The target is an acetyltransferase of the GNAT family from Nocardioides exalbidus. The site on it combines a largely hydrophobic helix with a neighbouring strand and loops that carry several arginines.

Target sequence: MLAAAEHEPAVPDPDTTVDEGPVFTTSETAVTATVAGRTIGAATWTPDEEGAWLLELEVDPAWRRRSIGSKLLLEATRAARTSNVSEVVVRTAADNSAVLPLVLGSGLRGRIRMGTDDLTVRIPITPLVRSAY

The binder is an antibody Fv with a heavy chain (HC) and a light chain (LC).

Starting design: VH: DVQLQESGPSLVKPSQTLSLTCSVTGDSLTFNLISWIRKFPGNRLEYMGYVNDDGDTRYNPSLKSRISITRDTSKNQYYLDLNSVTTEDTATYYCANFLGAYWGQGTLVTVSA VL: DIVLTQSPATLSVTPGNSVSLSCRASQSKSRIFHWYQQKSHESPRLLIKFVDILESGIPSRFSGSGSGTDFTLSINSVETEDFGMYFCQQLAKGLFTFGGGTKLEIK

The predicted pose of the binder on its target:
Amino acid sequence: MLAAAEHEPAVPDPDTTVDEGPVFTTSETAVTATVAGRTIGAATWTPDEEGAWLLELEVDPAWRRRSIGSKLLLEATRAARTSNVSEVVVRTAADNSAVLPLVLGSGLRGRIRMGTDDLTVRIPITPLVRSAY
Amino acid sequence: DVQLQESGPSLVKPSQTLSLTCSVTGDSLTFNLISWIRKFPGNRLEYMGYVNDDGDTRYNPSLKSRISITRDTSKNQYYLDLNSVTTEDTATYYCANFLGAYWGQGTLVTVSA
Amino acid sequence: DIVLTQSPATLSVTPGNSVSLSCRASQSKSRIFHWYQQKSHESPRLLIKFVDILESGIPSRFSGSGSGTDFTLSINSVETEDFGMYFCQQLAKGLFTFGGGTKLEIK
């Protein structure tokens, strides 16, 4: 066997199997979107040295352009807020045209850094509770 | 709401440095990257460059030896310096946010002896 | 580096008719690609961002499309306020470039 193979359920076709919409589940390191028990997308994060979350977003190609990415991003920012994380960072290739529409379409605002080969969007997160009640 | 406004001299003599200021007011989140653009007589636009929050810049190669874009974050101001101007630098100069949703009103700079 | 070629240079149209404006990139598949309108004595106005996303406040008669190196701005049922200059813009290698513009004028 050239690589370790794991059984993975077939990804549902959103045009034929969408009577039960995606379920979003949040853990300490990720938000996952599942349909019928199958993962169709995820936002995963790792803290940097300053405590900001470096976010990665993946959506199954069959489920793209259905707002899954925007929902994953919003859920990740919500998780960051409840964890007292002040910033979520998305980094991608400089010509990746998916990141900016994703951020802008989700209602979030972010600070942009544009390099020659990379694009970074830093999304400030307002703490959920500054005075506990 | 975001507002950008260019200011500076409207007349500059050849061989001098053209210096302009972009003042930014309002919500600053999506305009932390300020670009300078100019429009020549004849309706041609030229993207001149931008400055990042950390001061890192990227310039149009046609201008790289003459252009400097800087910022003062405490004043929320951005500066364009263009050295050694000629009459071919006569244009309307704009500042805009990087994504192009917000533009200043533009300032006409004439380079003439 | 990147050259954006807009065609036609001038487009004459009777109000009520539909038009398409072309922009061709010399290279790059970047979808960080925008369309602007500029009327006389005004600043450029963002119409379409990221190839096909309508900017807030822009009438739905404007639309964008394209892939690879070929991009199109469409205006359904041109109105008198639509006359003016149109520019495409693309990000490549960390720098934006503008096309040469198309003048939309009354026939």
């Amino acid at each position: 066997m050239l690589a370790a193979a794991e059984h993975e359920p077939a990804v549902p076709d959103p045009d034929t199997t969408v009577d039960e919409g995606p379920v979003f589940t949040t853990s300490e390191t990720a938000v996952t979107a599942t349909v019928a028990g199958r993962t169709i997308g995820a936002a995963t994060w790792t803290p940097d040295e300053e405590g900001a979350w470096l976010l990665e977003l993946e959506v199954d190609p069959a489920w793209r352009r259905r707002s899954i990415g925007s929902k994953l991003l919003l859920e990740a920012t919500r998780a960051a807020r409840t964890s007292n994380v002040s910033e979520v960072v998305v980094r991608t290739a400089a010509d990746n045209s998916a990141v900016l529409p994703l951020v802008l379409g989700s209602g979030l605002r972010g600070r942009i850094r544009m390099g020659t080969d990379d694009l970074t969007v830093r999304i400030p997160i307002t703490p959920l509770v500054r005075s506990a009640y | 709401d975001v507002q950008l406004q260019e200011s500076g001299p409207s007349l500059v003599k050849p061989s001098q440095t053209l210096s302009l200021t972009c003042s930014v007011t309002g919500d600053s989140l999506t305009f932390n990257l300020i670009s300078w653009i100019r429009k020549f007589p004849g309706n041609r636009l030229e993207y001149m460059g931008y400055v990042n929050d950390d001061g890192d810049t990227r310039y149009n190669p046609s201008l790289k030896s003459r252009i400097s874009i800087t910022r003062d974050t405490s004043k929320n101001q951005y500066y364009l310096d263009l050295n050694s101007v000629t009459t071919e630098d006569t244009a309307t100069y704009y500042c805009a946010n990087f994504l192009g949703a917000y533009w200043g009103q533009g300032t006409l700079v004439t380079v003439s002896a | 580096d990147i050259v954006l070629t807009q065609s036609p240079a001038t487009l004459s149209v009777t109000p009520g008719n539909s038009v398409s404006l072309s922009c061709r990139a010399s290279q790059s598949k970047s979808r960080i690609f925008h369309w602007y309108q500029q009327k006389s004595h005004e600043s450029p106005r963002l119409l379409i961002k990221f190839v096909d996303i309508l900017e807030s406040g822009i009438p739905s008669r404007f639309s964008g499309s394209g892939s690879g190196t070929d991009f199109t701005l469409s205006i359904n049922s041109v109105e008198t306020e639509d006359f003016g200059m149109y520019f495409c813009q693309q990000l490549a290698k960390g720098l934006f470039t503008f096309g040469g513009g198309t003048k939309l004028e009354i026939k």

Numbering runs sequentially along each chain, and residues without an HC or LC label belong to the target. All structures and outcomes here are computed predictions, plausible but untested by experiment.

At the start, HC D53 forms a salt bridge with R111, while HC D54 and HC D56 pair with R113. HC Y50, HC F98 and LC L91 gather around M114, and LC F50 lies against L100, P101 and L104 on the helix.

## Round 1

HC D54H, LC S30Y and LC K93L leave predicted affinity about the same. The histidine gives up the salt bridge to R113 and rests on R111, while both new LC side chains only graze the target. The pose shifts, and new hydrogen bonds from the HC backbone to R109 may offset the losses.

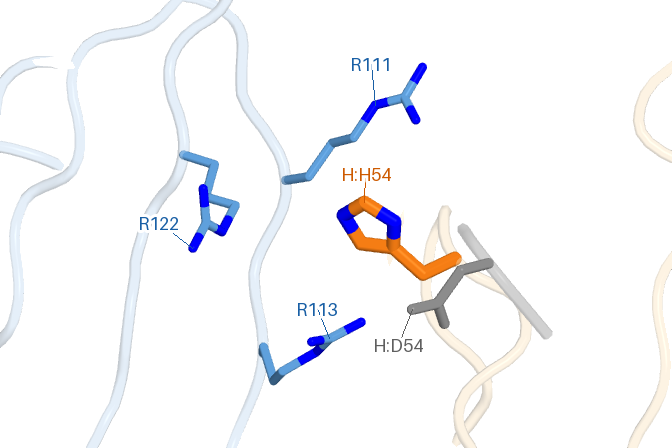
HC D54H near target R111 and R113, with the old side chain gray, the new one orange and target residues blue. The close-ups each come from a single predicted structure, whose polar contacts are dashed; the discussion ignores those that don't recur across predictions.

## Round 2

HC N32Y with LC F50V makes a far poorer predicted binder than the start. The tyrosine loses the asparagine's contact with R111. Valine reaches only P101, where phenylalanine spans three helix residues, and the pose moves. Either loss could be responsible.

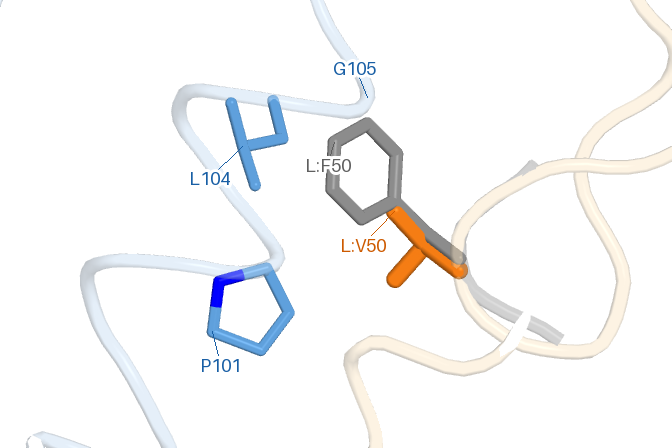
LC F50V beside target P101, L104 and G105.

## Round 3

With HC N32D, HC N52A and HC F98Y, the Fv is much less likely to bind, by the model. The original residues touch R111, R113 and M114, and alanine cannot reproduce an asparagine side chain's hydrogen bonding. No reliable pose emerges, so the cause stays uncertain.

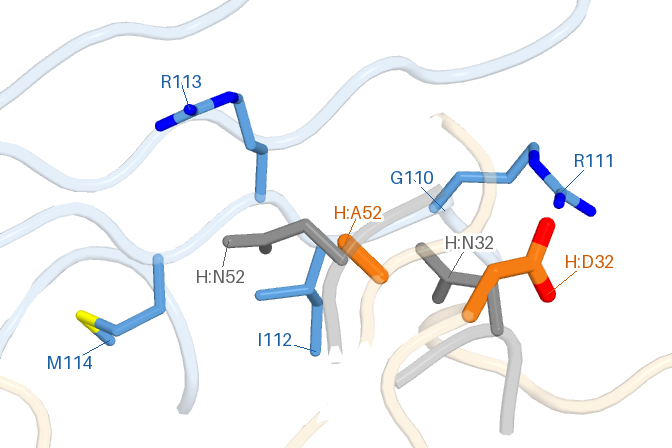
HC N32D and HC N52A, overlaid on the earlier pose, along target G110 to M114.

## Round 4

Little change in affinity is expected from HC D56T and LC S30Y. Threonine forfeits a salt bridge to R113, but the tyrosine reaches S97, and LC R31 gains hydrogen bonds to the backbone of A93 and A94. These effects may cancel, and the start remains the best design so far.

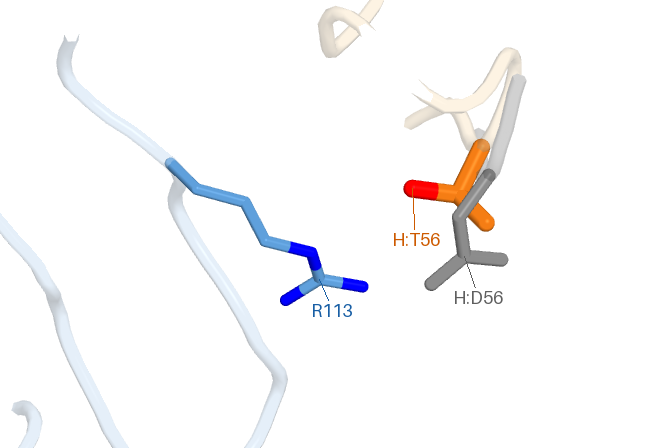
HC D56T beside target R113.

## Round 5

HC D54E and HC R58S yield a better predicted binder, and both are carried forward. Glutamate, one methylene longer than aspartate, bridges to R111 as well as R113, while serine drops only a faint contact with T116. The pose shifts, bringing HC F31 against L108, R109 and G110. The acid's longer reach is a plausible cause, though neither substitution is tested alone.

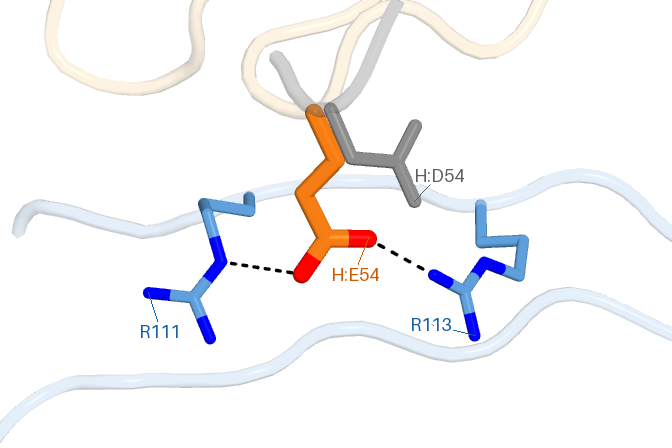
HC D54E with target R111 and R113.

## Round 6

HC E54Q, LC R31K and LC G94M are expected to reduce affinity relative to the round 5 design. Glutamine keeps the length of glutamate but lacks its charge, and both salt bridges disappear. The lysine variant also loses a backbone hydrogen bond to A94. Methionine's new packing against G115 apparently fails to compensate.

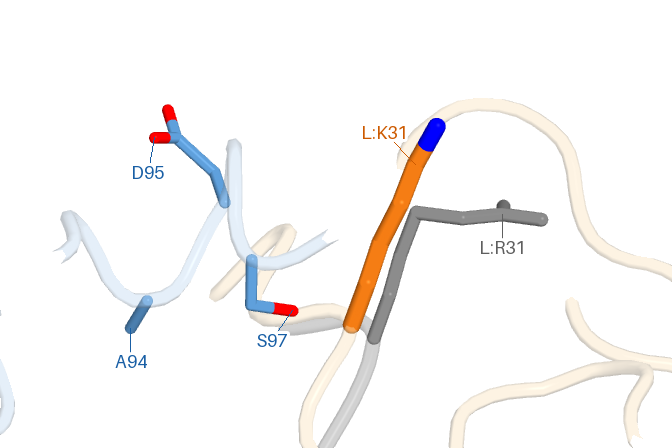
LC R31K near target A94, D95 and S97.

## Round 7

Together, HC N52Y, HC S58R and LC K93R are expected to enhance affinity. Where asparagine bonds to the backbone of I112, tyrosine lies against R113 and bonds to the backbone of M114. An aromatic ring suits arginine's flat guanidinium group, which may help. LC R93 adds packing on T116, the restored HC R58 merely brushes M114, and HC D27 and HC S28 gain polar contacts with R109. All three substitutions enter the best design so far.

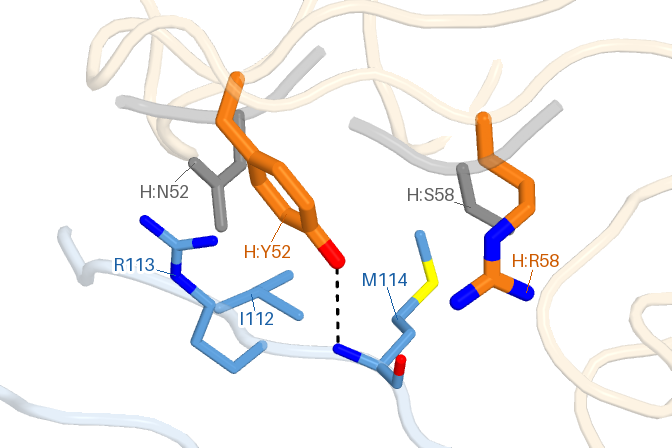
HC N52Y and HC S58R near target I112, R113 and M114.

## Round 8

HC N32Y, LC D52E and LC L91M make binding far less likely than for the round 7 design, by the model. Beforehand, HC N32 touches R111 and bonds to the backbone of I112, LC D52 pairs with R65, and LC L91 meets M114. The variant cannot be placed with confidence, although tyrosine may fit poorly beside the strand, as round 2 also suggests.

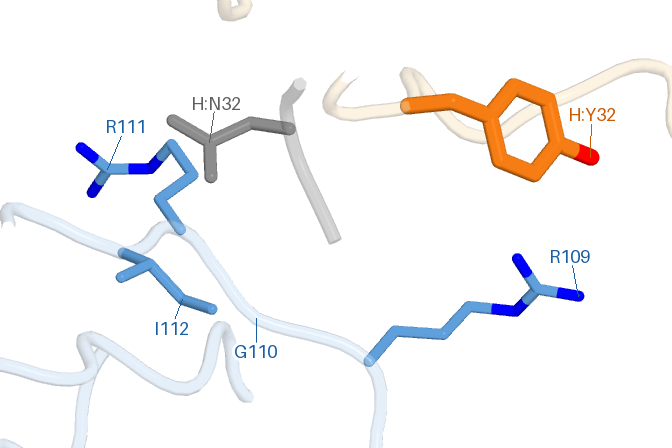
HC N32Y, overlaid on the earlier pose, along target R109 to I112.

## Round 9

LC R31Q and LC I32W give a much poorer predicted binder. Glutamine loses the arginine's hold on A94, D95 and S97. Tryptophan keeps L100 but trades L104 for L119, and its bulk may disturb the wider fit, since two HC contacts with R109 also vanish.

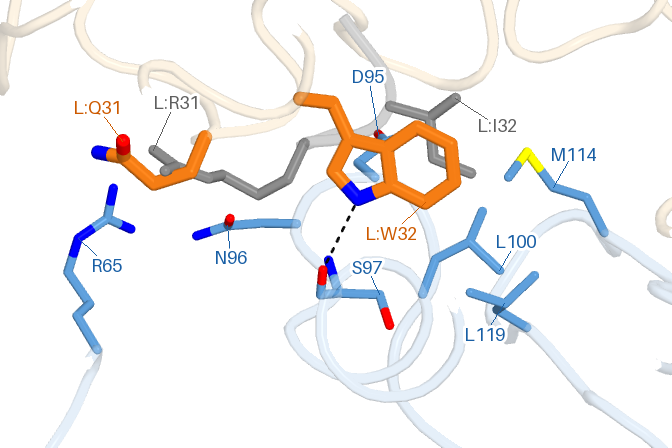
LC R31Q and LC I32W near target D95, S97, L100 and L119.

## Round 10

HC R58Y, LC F50L and LC L91T are expected to reduce affinity sharply. The LC substitutions shrink side chains that cover the helix and M114, whereas the replaced arginine hardly meets the target. Lost hydrophobic packing is a reasonable guess, but there is no dependable pose to confirm it.

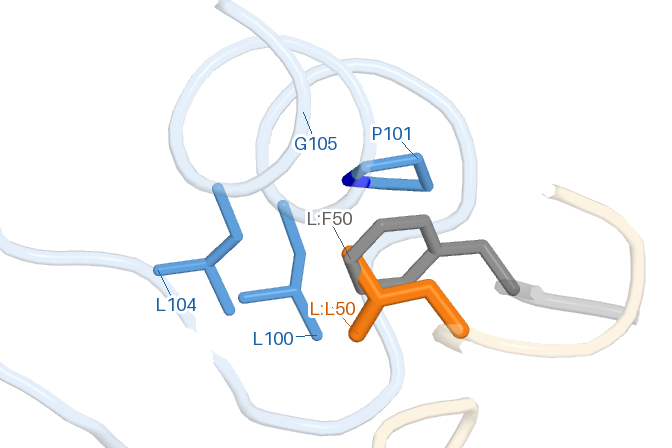
LC F50L beside target L100, P101 and L104.

## Round 11

Combining HC T30F, HC E54R and LC F50N produces a far poorer predicted binder. Phenylalanine reaches L104, but the backbone hydrogen bond to G110 is lost. Arginine removes a salt bridge to R113 and puts positive charge near R111, where repulsion is likely. Asparagine touches S97 instead of the hydrophobic helix.

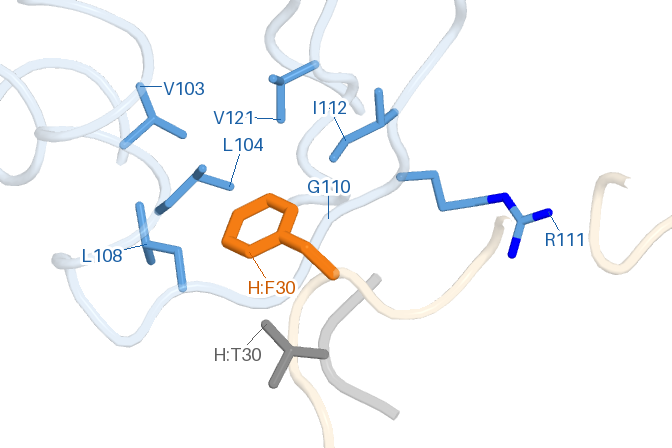
HC T30F near target L104, L108 and G110.

## Round 12

A variant carrying HC T30D, HC N32D and HC F98V is much less likely to bind, by the model. The aspartates lose the hydrogen bonds to the backbone of G110 and I112, and neither forms a salt bridge despite the nearby arginines. Valine retains M114 but falls short of L104 and I112, both of which phenylalanine covers.

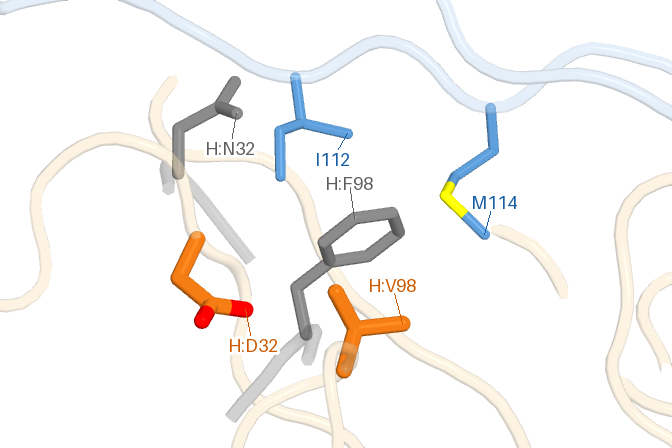
HC F98V and HC N32D near target I112 and M114.

## Round 13

HC D56N, LC S30N and LC F50L bring a large drop in expected affinity. They remove a charge paired with R113, alter a marginal contact near A94 and take the aromatic ring off the helix. The pose is too uncertain to apportion blame, but leucine again appears a doubtful replacement for LC F50.

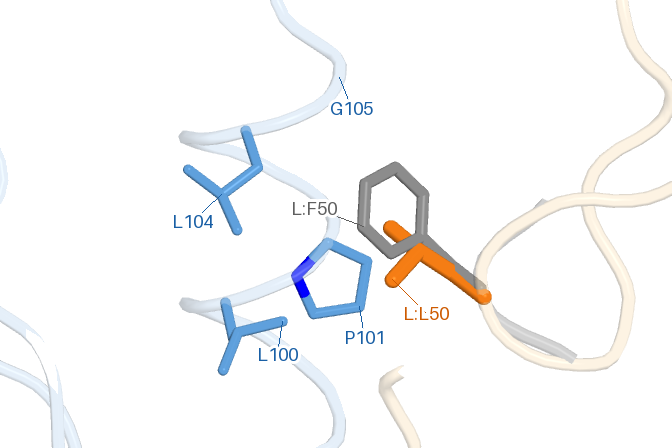
LC F50L, overlaid on the earlier pose, beside target L100, P101 and L104.

## Round 14

With HC T30I and HC Y52D, the design is a much poorer predicted binder. Isoleucine preserves threonine's contacts with R109 and G110, although HC D27 and HC S28 lose their polar contacts to R109 from round 7. Aspartate gives up both the packing on R113 and the bond to M114, making it the likelier, though unproven, cause.

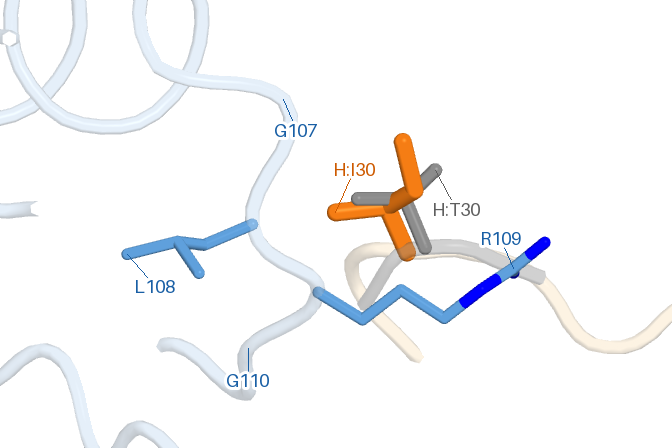
HC T30I along target G107 to G110.

## Round 15

HC T30N, HC D56E and LC S30E are expected to reduce affinity greatly. Asparagine keeps the bond to G110 and exchanges packing on R109 for a bond to G107. HC E56 still pairs with R113 but no longer lies against it, and LC E30 stays peripheral. These modest changes hardly explain the result, though neighbouring residues also lose contacts with R109 and R111.

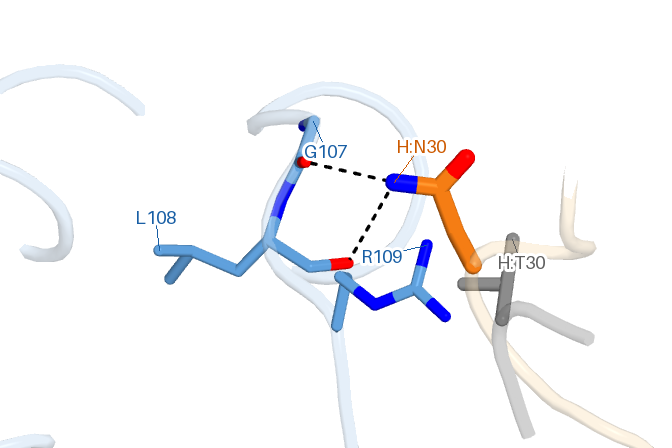
HC T30N near target G107, L108 and R109.

## Round 16

HC L33I and LC I32F leave the Fv far less likely to bind, by the model. The original leucine only skims M114, while LC I32 fits against L100 and L104. Larger side chains may crowd that spot, consistent with round 9, but no trustworthy pose shows this.

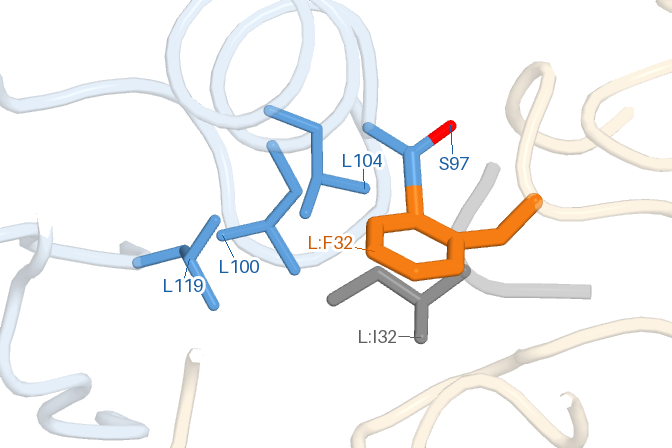
LC I32F near target S97, L100, L104 and L119.

## The design and its site

The round 7 design is the best overall, and a far better predicted binder than the start, with a confidently modelled interface. It carries HC N52Y, HC D54E and LC K93R, with HC position 58 back to arginine.

Final design: VH: DVQLQESGPSLVKPSQTLSLTCSVTGDSLTFNLISWIRKFPGNRLEYMGYVYDEGDTRYNPSLKSRISITRDTSKNQYYLDLNSVTTEDTATYYCANFLGAYWGQGTLVTVSA VL: DIVLTQSPATLSVTPGNSVSLSCRASQSKSRIFHWYQQKSHESPRLLIKFVDILESGIPSRFSGSGSGTDFTLSINSVETEDFGMYFCQQLARGLFTFGGGTKLEIK

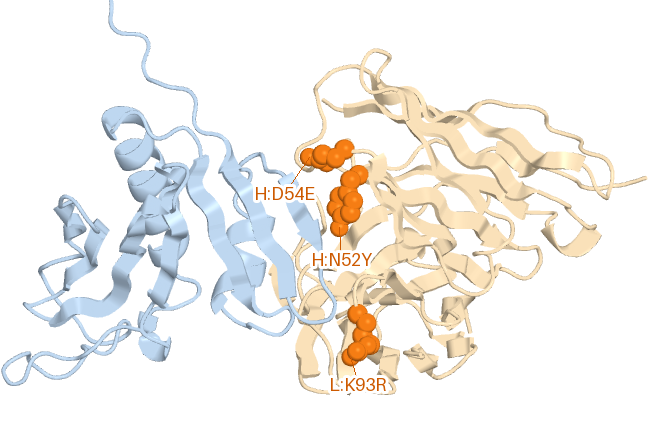
The final complex, with the target pale blue, the binder pale orange and side chains that differ from the start as orange spheres.

Because substitutions always come in groups, the preferences of single positions are inferred. Along the target's strand and adjoining loop, the predictions favor well-placed acids: HC E54 and HC D56 at R113, and HC D27 at R109. They also favor hydrogen bonds to the target backbone, from compact HC T30 and HC N32 and from aromatic HC Y52.

On the hydrophobic surface, they favor broad rings at LC F50 and HC F98 and aliphatic side chains at LC I32 and LC L91, with LC R31 and LC R93 holding the flanking loops. They argue against shrinking those rings, adding bulk at position 32 of either chain, and neutralizing or reversing HC E54. Aspartate at HC positions 30, 32 and 52 is also disfavored, suggesting that an acid helps near these arginines only where it can pair with one without sacrificing packing or backbone hydrogen bonds.